User: A tyrosine lies among leucines and arginines on the helical face of this target, a Syntaxin 6/10/61 N-terminal domain-containing protein from Neoptera. How does my 64-residue minibinder sit against it?

Target: MSLEDPFFAVKDEVFKALNKTRGLYLRWRELGENCASAEAEWTTNELRNSLRSIEWDLEDLEDTINILFNRKINIFIPLII

Starting binder: SSSEEVLRKLDRAEERVERLREEARRRAESYSPLSEEALENQIAMIEALEELIRDTEEELRRRQ

Predicted starting complex, target first:
């Protein structure tokens, strides 16, 4: 949709990951109290993977923000100096 | 208590991300440049998500 918005694809990935994290978190709460250890381990690992995926997406967003901020500074600074 | 806080943060994060996606769509339709306010909203989203991740991982650590 928005190929000119560098954040759009990453935001879509983050939104999907948040939906997955919610489902996994709710299940993890239920399983942790019932101690079905094999499914609990799987759910915990999947939840961790989901959080890690979001962390990676955040790193991409931060890199993009830094690039955009540097472009604004570079345009302004050459005009003054 | 802490579980309810994580769920509230998940709800807020989803709303924030969806709002930022909608704003990006409107900017593309109107050919508007990325504003300082839009950058600030991106940063606020990142900070909220970092807090959510931190809180969720802490809960995982405590219970497991």
């Amino acid at each position: 949709m928005s190929l000119e918005d560098p954040f759009f694809a990453v935001k879509d990935e983050v939104f999907k990951a948040l939906n997955k994290t919610r489902g996994l978190y709710l299940r993890w709460r239920e399983l942790g109290e019932n101690c079905a250890s094999a499914e609990a381990e799987w759910t915990t690992n999947e939840l961790r993977n989901s959080l890690r995926s979001i962390e990676w997406d955040l790193e991409d967003l931060e890199d993009t923000i830094n690039i955009l901020f540097n472009r604004k500074i570079n345009i302004f600074i050459p005009l003054i100096i | 208590s802490s579980s309810e806080e994580v769920l509230r943060k998940l709800d807020r994060a989803e709303e924030r991300v969806e709002r930022l996606r909608e704003e990006a769509r409107r900017r593309a339709e109107s050919y508007s440049p990325l504003s300082e306010e839009a950058l600030e909203n991106q940063i606020a989203m990142i900070e909220a998500l970092e807090e959510l991740i931190r809180d969720t991982e802490e809960e995982l650590r405590r219970r497991q």

Expert: Both binder helices reach that tyrosine, the target's Tyr25, and run along a hydrophobic strip edged with charges. The structures and binding effects discussed here are computed predictions, not laboratory measurements. Each step mutates the binder and is compared with the baseline, the best design so far.

User: What does isoleucine 53 to threonine do?

Expert: It is expected to hurt. Both side chains sit on the binder's second helix against the target's Leu51, Ile54 and Glu55, but the smaller, more polar threonine probably covers that patch less well. Ile53 stays.

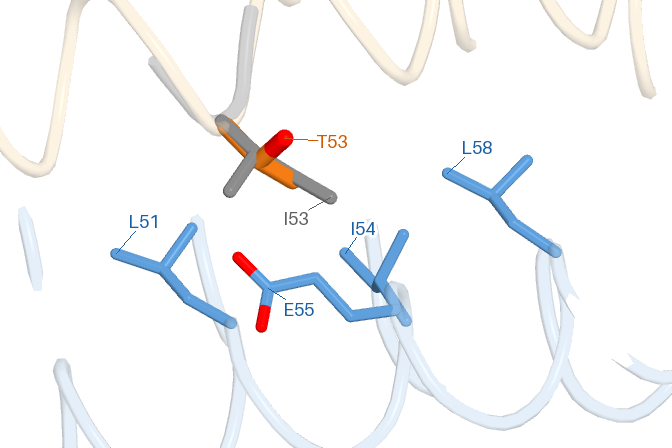
Isoleucine 53 to threonine, with the old side chain gray, the new one orange, and target Leu51, Ile54 and Glu55 blue. Here and below, any dashes link polar atoms that lie close in one sampled model; the text goes by what most predictions agree on, which may be fewer bonds.

User: And leucine 7 to glutamate with leucine 60 to isoleucine?

Expert: The pair is predicted to be tolerated, without gain, so the baseline stands. On the first helix, Glu7 keeps target Leu26 but trades Tyr25 for a salt bridge to Arg29. Ile60 adds target Arg48 to Trp28 and Leu47. Their separate effects are unknown.

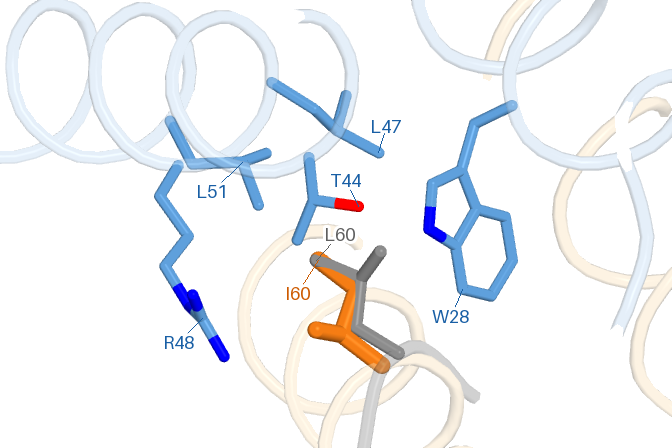
Leucine 60 to isoleucine, beside target Trp28, Leu47 and Arg48.

User: What about glutamate 50 to phenylalanine?

Expert: No real change is expected. On the second helix, Glu50 sits close to another negative charge, target Glu62. Phenylalanine removes that pairing and rests against target Leu58 and Glu62, so the contacts leave the lack of benefit unexplained.

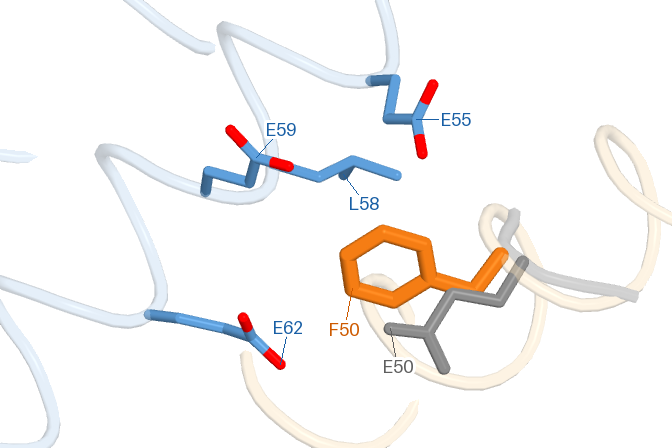
Glutamate 50 to phenylalanine, near target Leu58 and Glu62.

User: How does leucine 60 to methionine fare?

Expert: It is predicted to be neutral. Near the end of the second helix, methionine keeps target Trp28 and Leu47 and adds Arg48, as isoleucine does. This spot seems to accept several hydrophobic shapes.

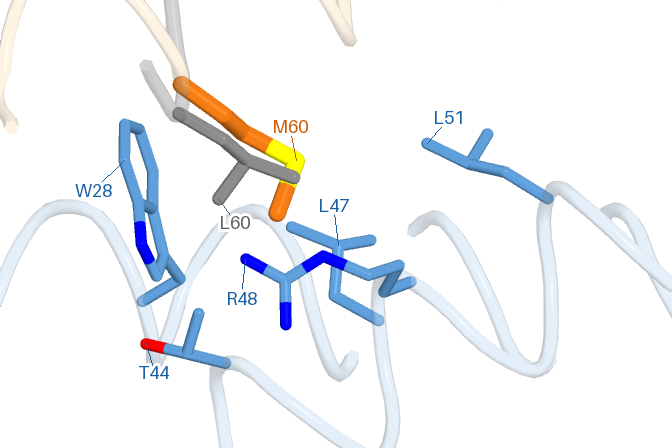
Leucine 60 to methionine, with target Trp28, Leu47 and Arg48.

User: Arginine 63 to serine?

Expert: The mutation is expected to neither help nor hurt. Either residue touches target Trp28 from the binder's tail, suggesting that a long, charged side chain is dispensable here.

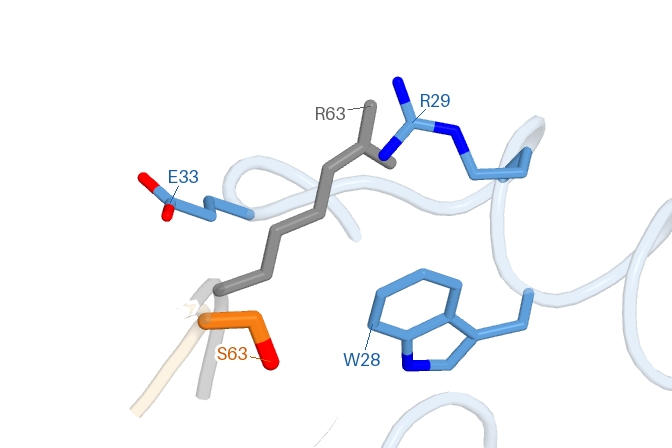
Arginine 63 to serine, near target Trp28, Arg29 and Glu33.

User: What happens with leucine 7 to lysine plus glutamate 18 to arginine?

Expert: Together they are predicted to be severely damaging. In the baseline's first helix, Leu7 lies against target Tyr25 and Leu26, and Glu18 against Phe15. The variant cannot be placed reliably, so its contacts are unknown. Added positive charge may suit this arginine-bearing surface poorly, but neither mutation can be blamed alone.

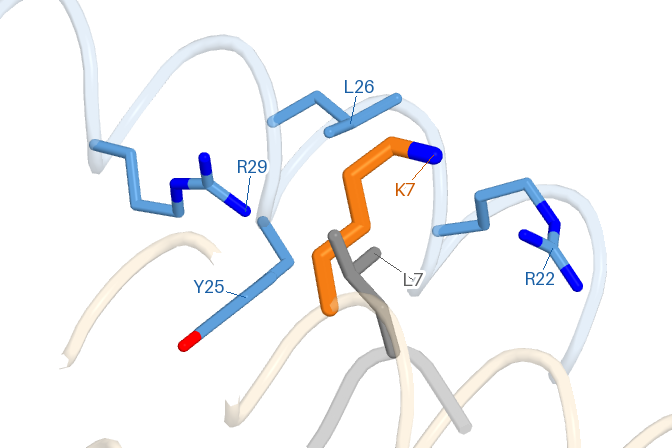
Leucine 7 to lysine, overlaid on the baseline's pose beside target Arg22, Tyr25, Leu26 and Arg29.

User: And threonine 56 to isoleucine?

Expert: This step is expected to help. On the second helix, Thr56 touches target Tyr25 and Leu51; isoleucine keeps both and reaches Leu47. Replacing a hydroxyl with hydrocarbon probably suits this oily patch. Elsewhere, binder Glu59 gains a salt bridge to target Arg29, while contact with target Thr21 and a hydrogen bond to Lys11 drop away. The Ile56 design becomes the baseline.

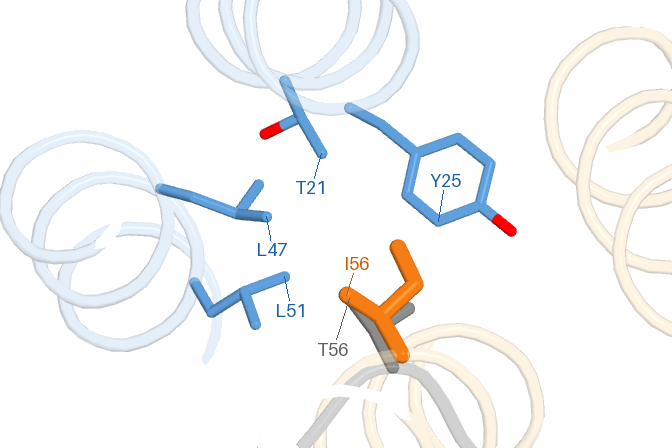
Threonine 56 to isoleucine, among target Tyr25, Leu47 and Leu51.

User: What about leucine 10 to glutamate?

Expert: It is expected to hurt badly. Leu10, on the first helix, rests against target Arg22. Although glutamate could in principle pair with arginine, no dependable bound arrangement emerges. The cost of burying a charge is a plausible reason.

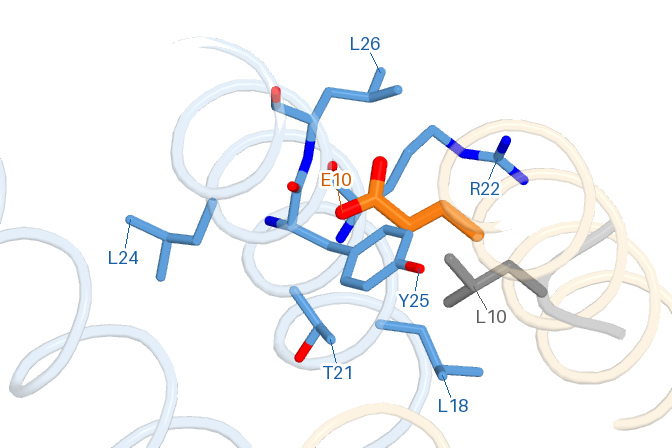
Leucine 10 to glutamate, overlaid on the baseline's pose near target Leu18, Thr21, Arg22 and Tyr25.

User: Valine 6 to isoleucine with isoleucine 46 to tyrosine?

Expert: The combination is predicted to be damaging and is not kept. Position 6, on the first helix, touches target Tyr25 either way. On the second, Tyr46 exchanges target Leu61 for Leu58 and adds a hydrogen bond to Glu62. The bulky ring may fit poorly, though this step does not isolate it.

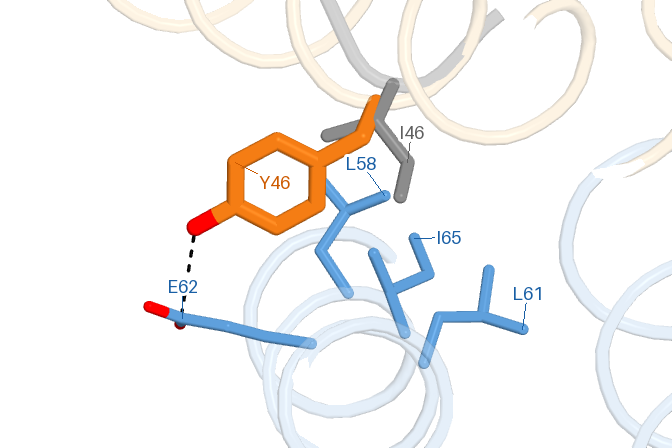
Isoleucine 46 to tyrosine, beside target Leu58, Leu61 and Glu62.

User: How about leucine 20 to glutamine and leucine 34 to tryptophan?

Expert: They are predicted to be tolerated, leaving the baseline unchanged. Gln20 stays against target Lys11. In the binder's connecting loop, Trp34 settles onto target Phe7 and Leu68, which leucine only grazes, yet the pair gains nothing overall.

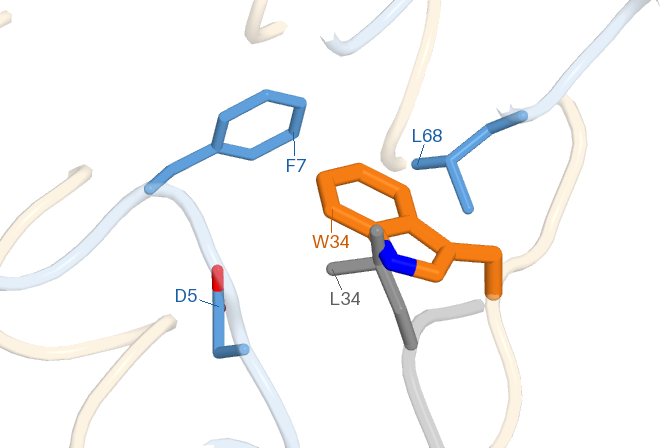
Leucine 34 to tryptophan, with target Asp5, Phe7 and Leu68.

User: And alanine 24 to asparagine with isoleucine 53 to asparagine?

Expert: This pair is expected to hurt. On the first helix, Asn24 keeps target Phe8 and adds hydrogen bonds to Asp5 and Lys11. Asn53 bonds to the backbone of target Leu51 but loses Ile54 and Glu55. Poorer hydrophobic coverage would fit the threonine result at 53, although Asn24 may contribute.

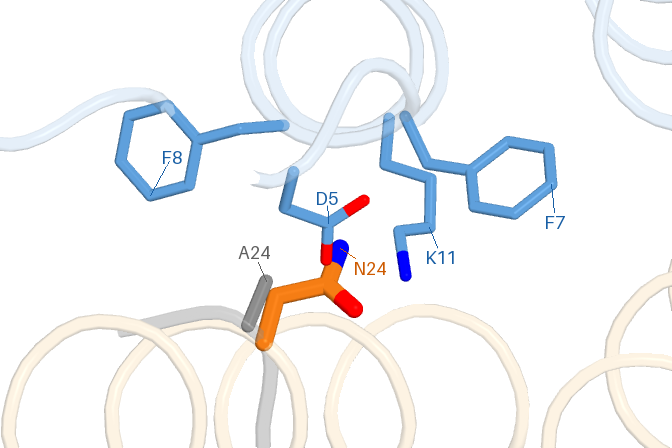
Alanine 24 to asparagine, near target Asp5, Phe8 and Lys11.

User: What does glutamine 42 to alanine do?

Expert: Little difference is predicted. From the second helix, alanine still touches target Phe7 but gives up glutamine's hydrogen bond to Lys11, which apparently matters little.

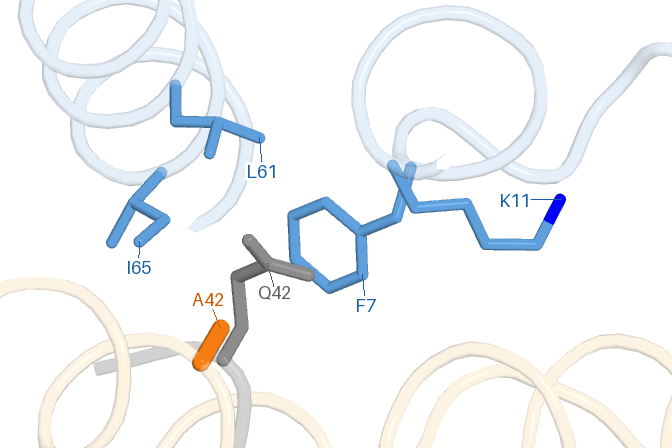
Glutamine 42 to alanine, beside target Phe7 and Lys11.

User: Serine 3 to phenylalanine together with glutamate 50 to aspartate?

Expert: The expected effect is neutral. Phe3 gives up a hydrogen bond to target Arg29 and lies across Tyr25, Leu26 and Arg29. Binder Leu7 loses target Tyr25 and Leu26, so one side chain may simply replace another. Asp50 no longer crowds target Glu62 and only brushes Leu58.

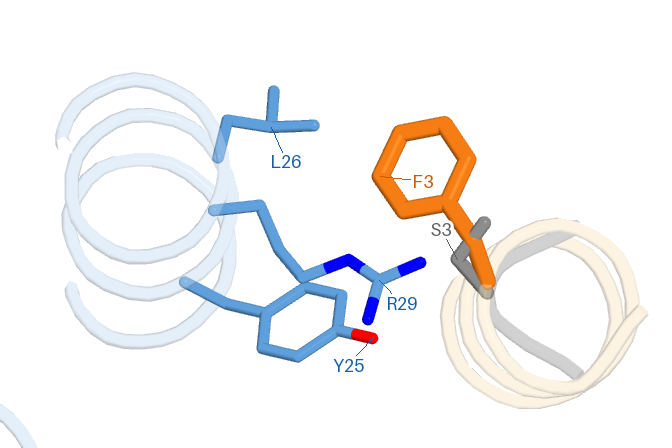
Serine 3 to phenylalanine, with target Tyr25, Leu26 and Arg29.

User: What about glutamate 14 to glycine?

Expert: It is predicted to be tolerated, though no better. Midway along the first helix, glycine loses a salt bridge to target Arg22 and most contact with Leu18. New contacts from binder Leu7, Leu10 and Val17 may compensate.

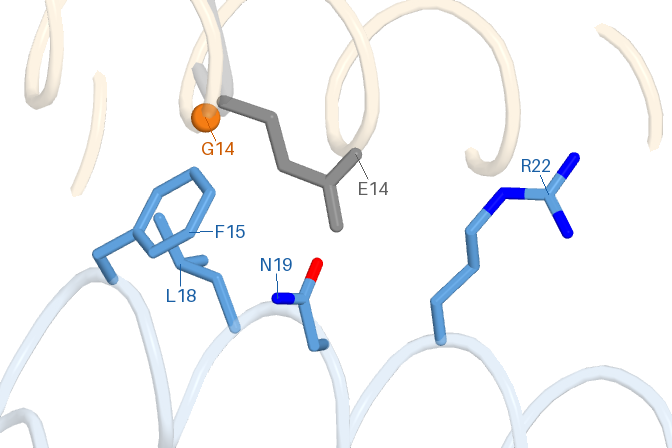
Glutamate 14 to glycine, near target Phe15, Leu18 and Arg22.

User: And leucine 39 to tyrosine?

Expert: That mutation is predicted to be damaging. Early in the second helix, Leu39 meets target Phe69, whereas tyrosine meets Ile65 instead. The larger, polar-tipped ring may sit less comfortably on this hydrophobic patch.

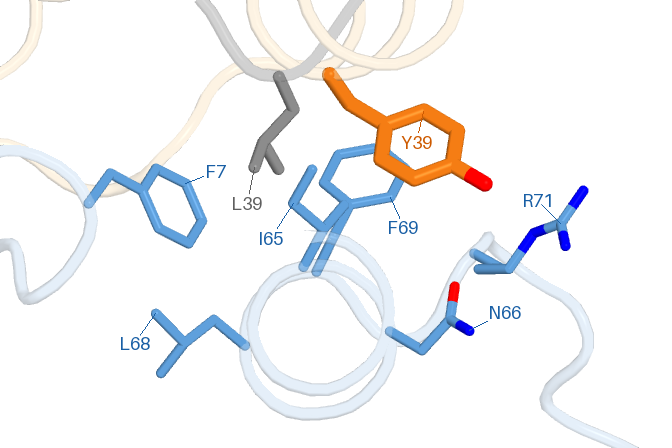
Leucine 39 to tyrosine, beside target Ile65, Leu68 and Phe69.

User: How does isoleucine 56 to tyrosine fare?

Expert: It is expected to hurt greatly. Tyrosine keeps target Tyr25 and Leu51 but swaps Leu47 for Thr21. Binder Glu59 also loses its bridge to target Arg29, and binder Arg63 its hydrogen bond to the target's Gly32 backbone. The ring seems too large for a space that suits isoleucine.

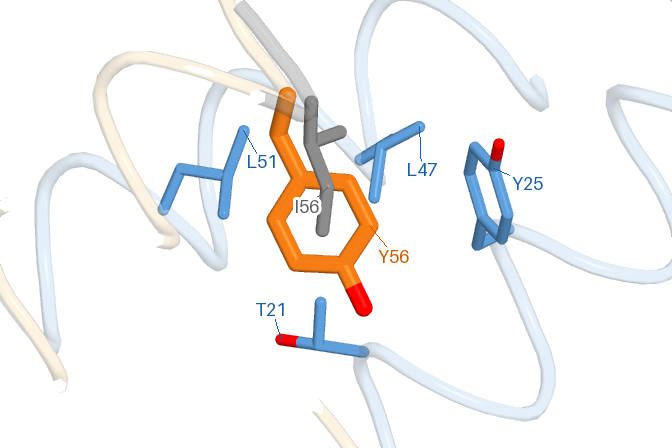
Isoleucine 56 to tyrosine, among target Thr21, Tyr25, Leu47 and Leu51.

User: Arginine 27 to glutamate?

Expert: Reversing the charge is predicted to be damaging. Late in the first helix, Arg27 forms a salt bridge with target Asp5, despite lying near the positive Lys11. Glutamate makes no lasting contact, so the lost bridge is a likely cause.

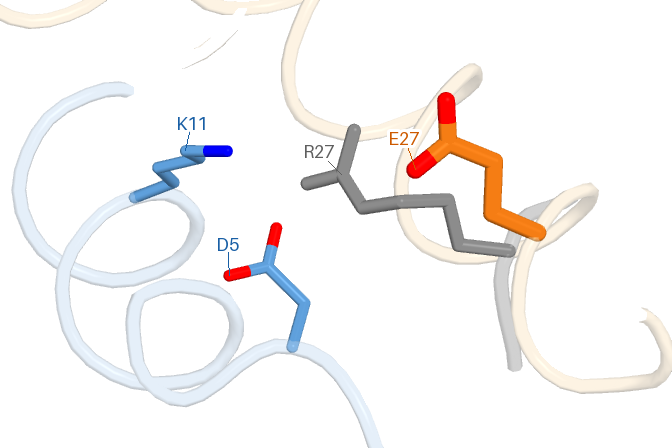
Arginine 27 to glutamate, near target Asp5 and Lys11.

User: And arginine 27 to leucine?

Expert: Leucine is also expected to hurt. It finds no stable partner on the target either. Since an uncharged replacement suffers too, losing the attraction to target Asp5 explains both results better than new repulsion does.

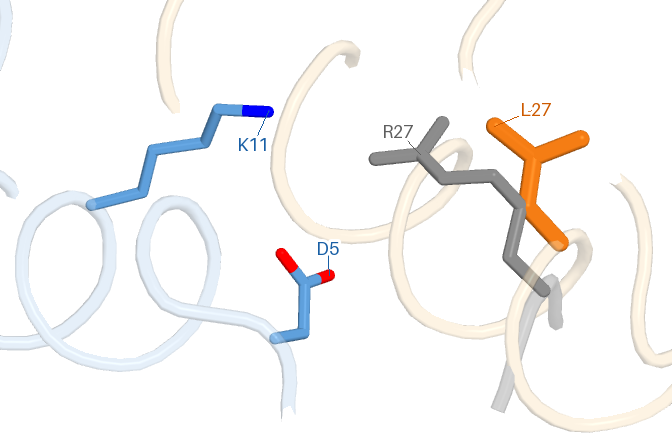
Arginine 27 to leucine, with target Asp5 and Lys11.

User: What about valine 6 to isoleucine with glutamate 50 to alanine?

Expert: The pair is predicted to be advantageous, and both mutations join the baseline. Ile6 keeps target Tyr25, while Ala50 removes the negative charge near target Glu62 and touches Phe76. Binder Glu40 gains a salt bridge to target Arg71 as binder Glu14 loses its own to Arg22. Neither mutation is isolated, and charge relief alone seems insufficient, since phenylalanine at 50 brings no gain.

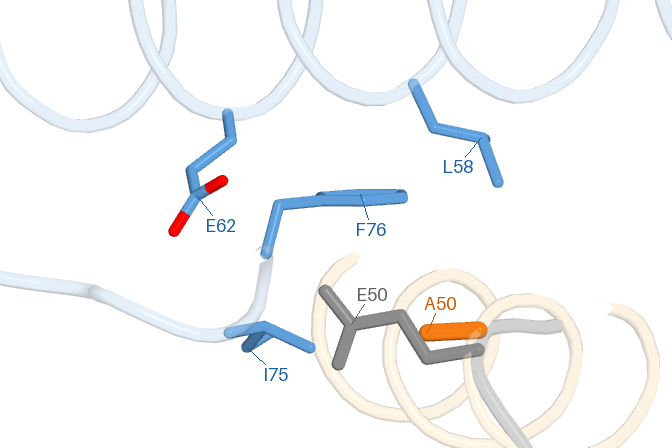
Glutamate 50 to alanine, near target Leu58, Glu62, Ile75 and Phe76.

User: Which design ranks best overall?

Expert: The one combining valine 6 to isoleucine, glutamate 50 to alanine and threonine 56 to isoleucine. It is predicted to be far better than the start, with a confidently modelled interface.

Its sequence: SSSEEILRKLDRAEERVERLREEARRRAESYSPLSEEALENQIAMIEALAELIRDIEEELRRRQ

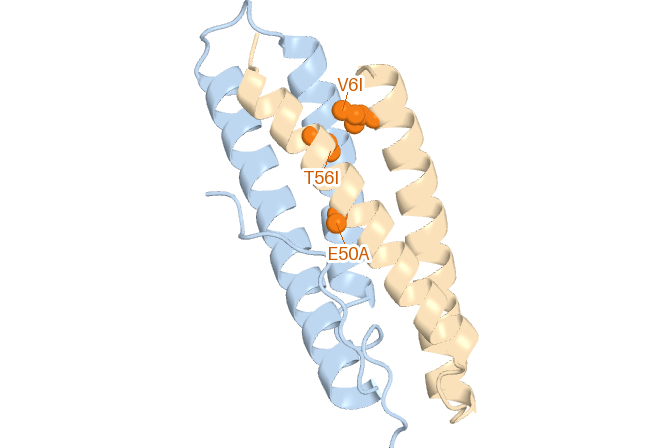
The whole final complex, with the target pale blue, the binder pale orange, and side chains that differ from the start as orange spheres.

User: So what does this target want from a binder?

Expert: The predictions favor medium-sized aliphatic side chains along its hydrophobic strip. The clearest case is binder Ile56 against target Tyr25, Leu47 and Leu51. Single mutations also support keeping Ile53 against target Leu51 and Ile54, Leu10 against Arg22 and Tyr25, and Leu39 against Ile65 and Phe69. Support for binder Ile46, and for Ile6 with Ala50, comes only from paired mutations.

At the edge, they favor a positive residue, binder Arg27, facing target Asp5. Binder positions 14, 42, 60 and 63 appear more forgiving. They argue against tyrosine at 39, 56 and possibly 46, small polar residues at 53, a negative charge at 10, and positive charges at 7 and 18 together.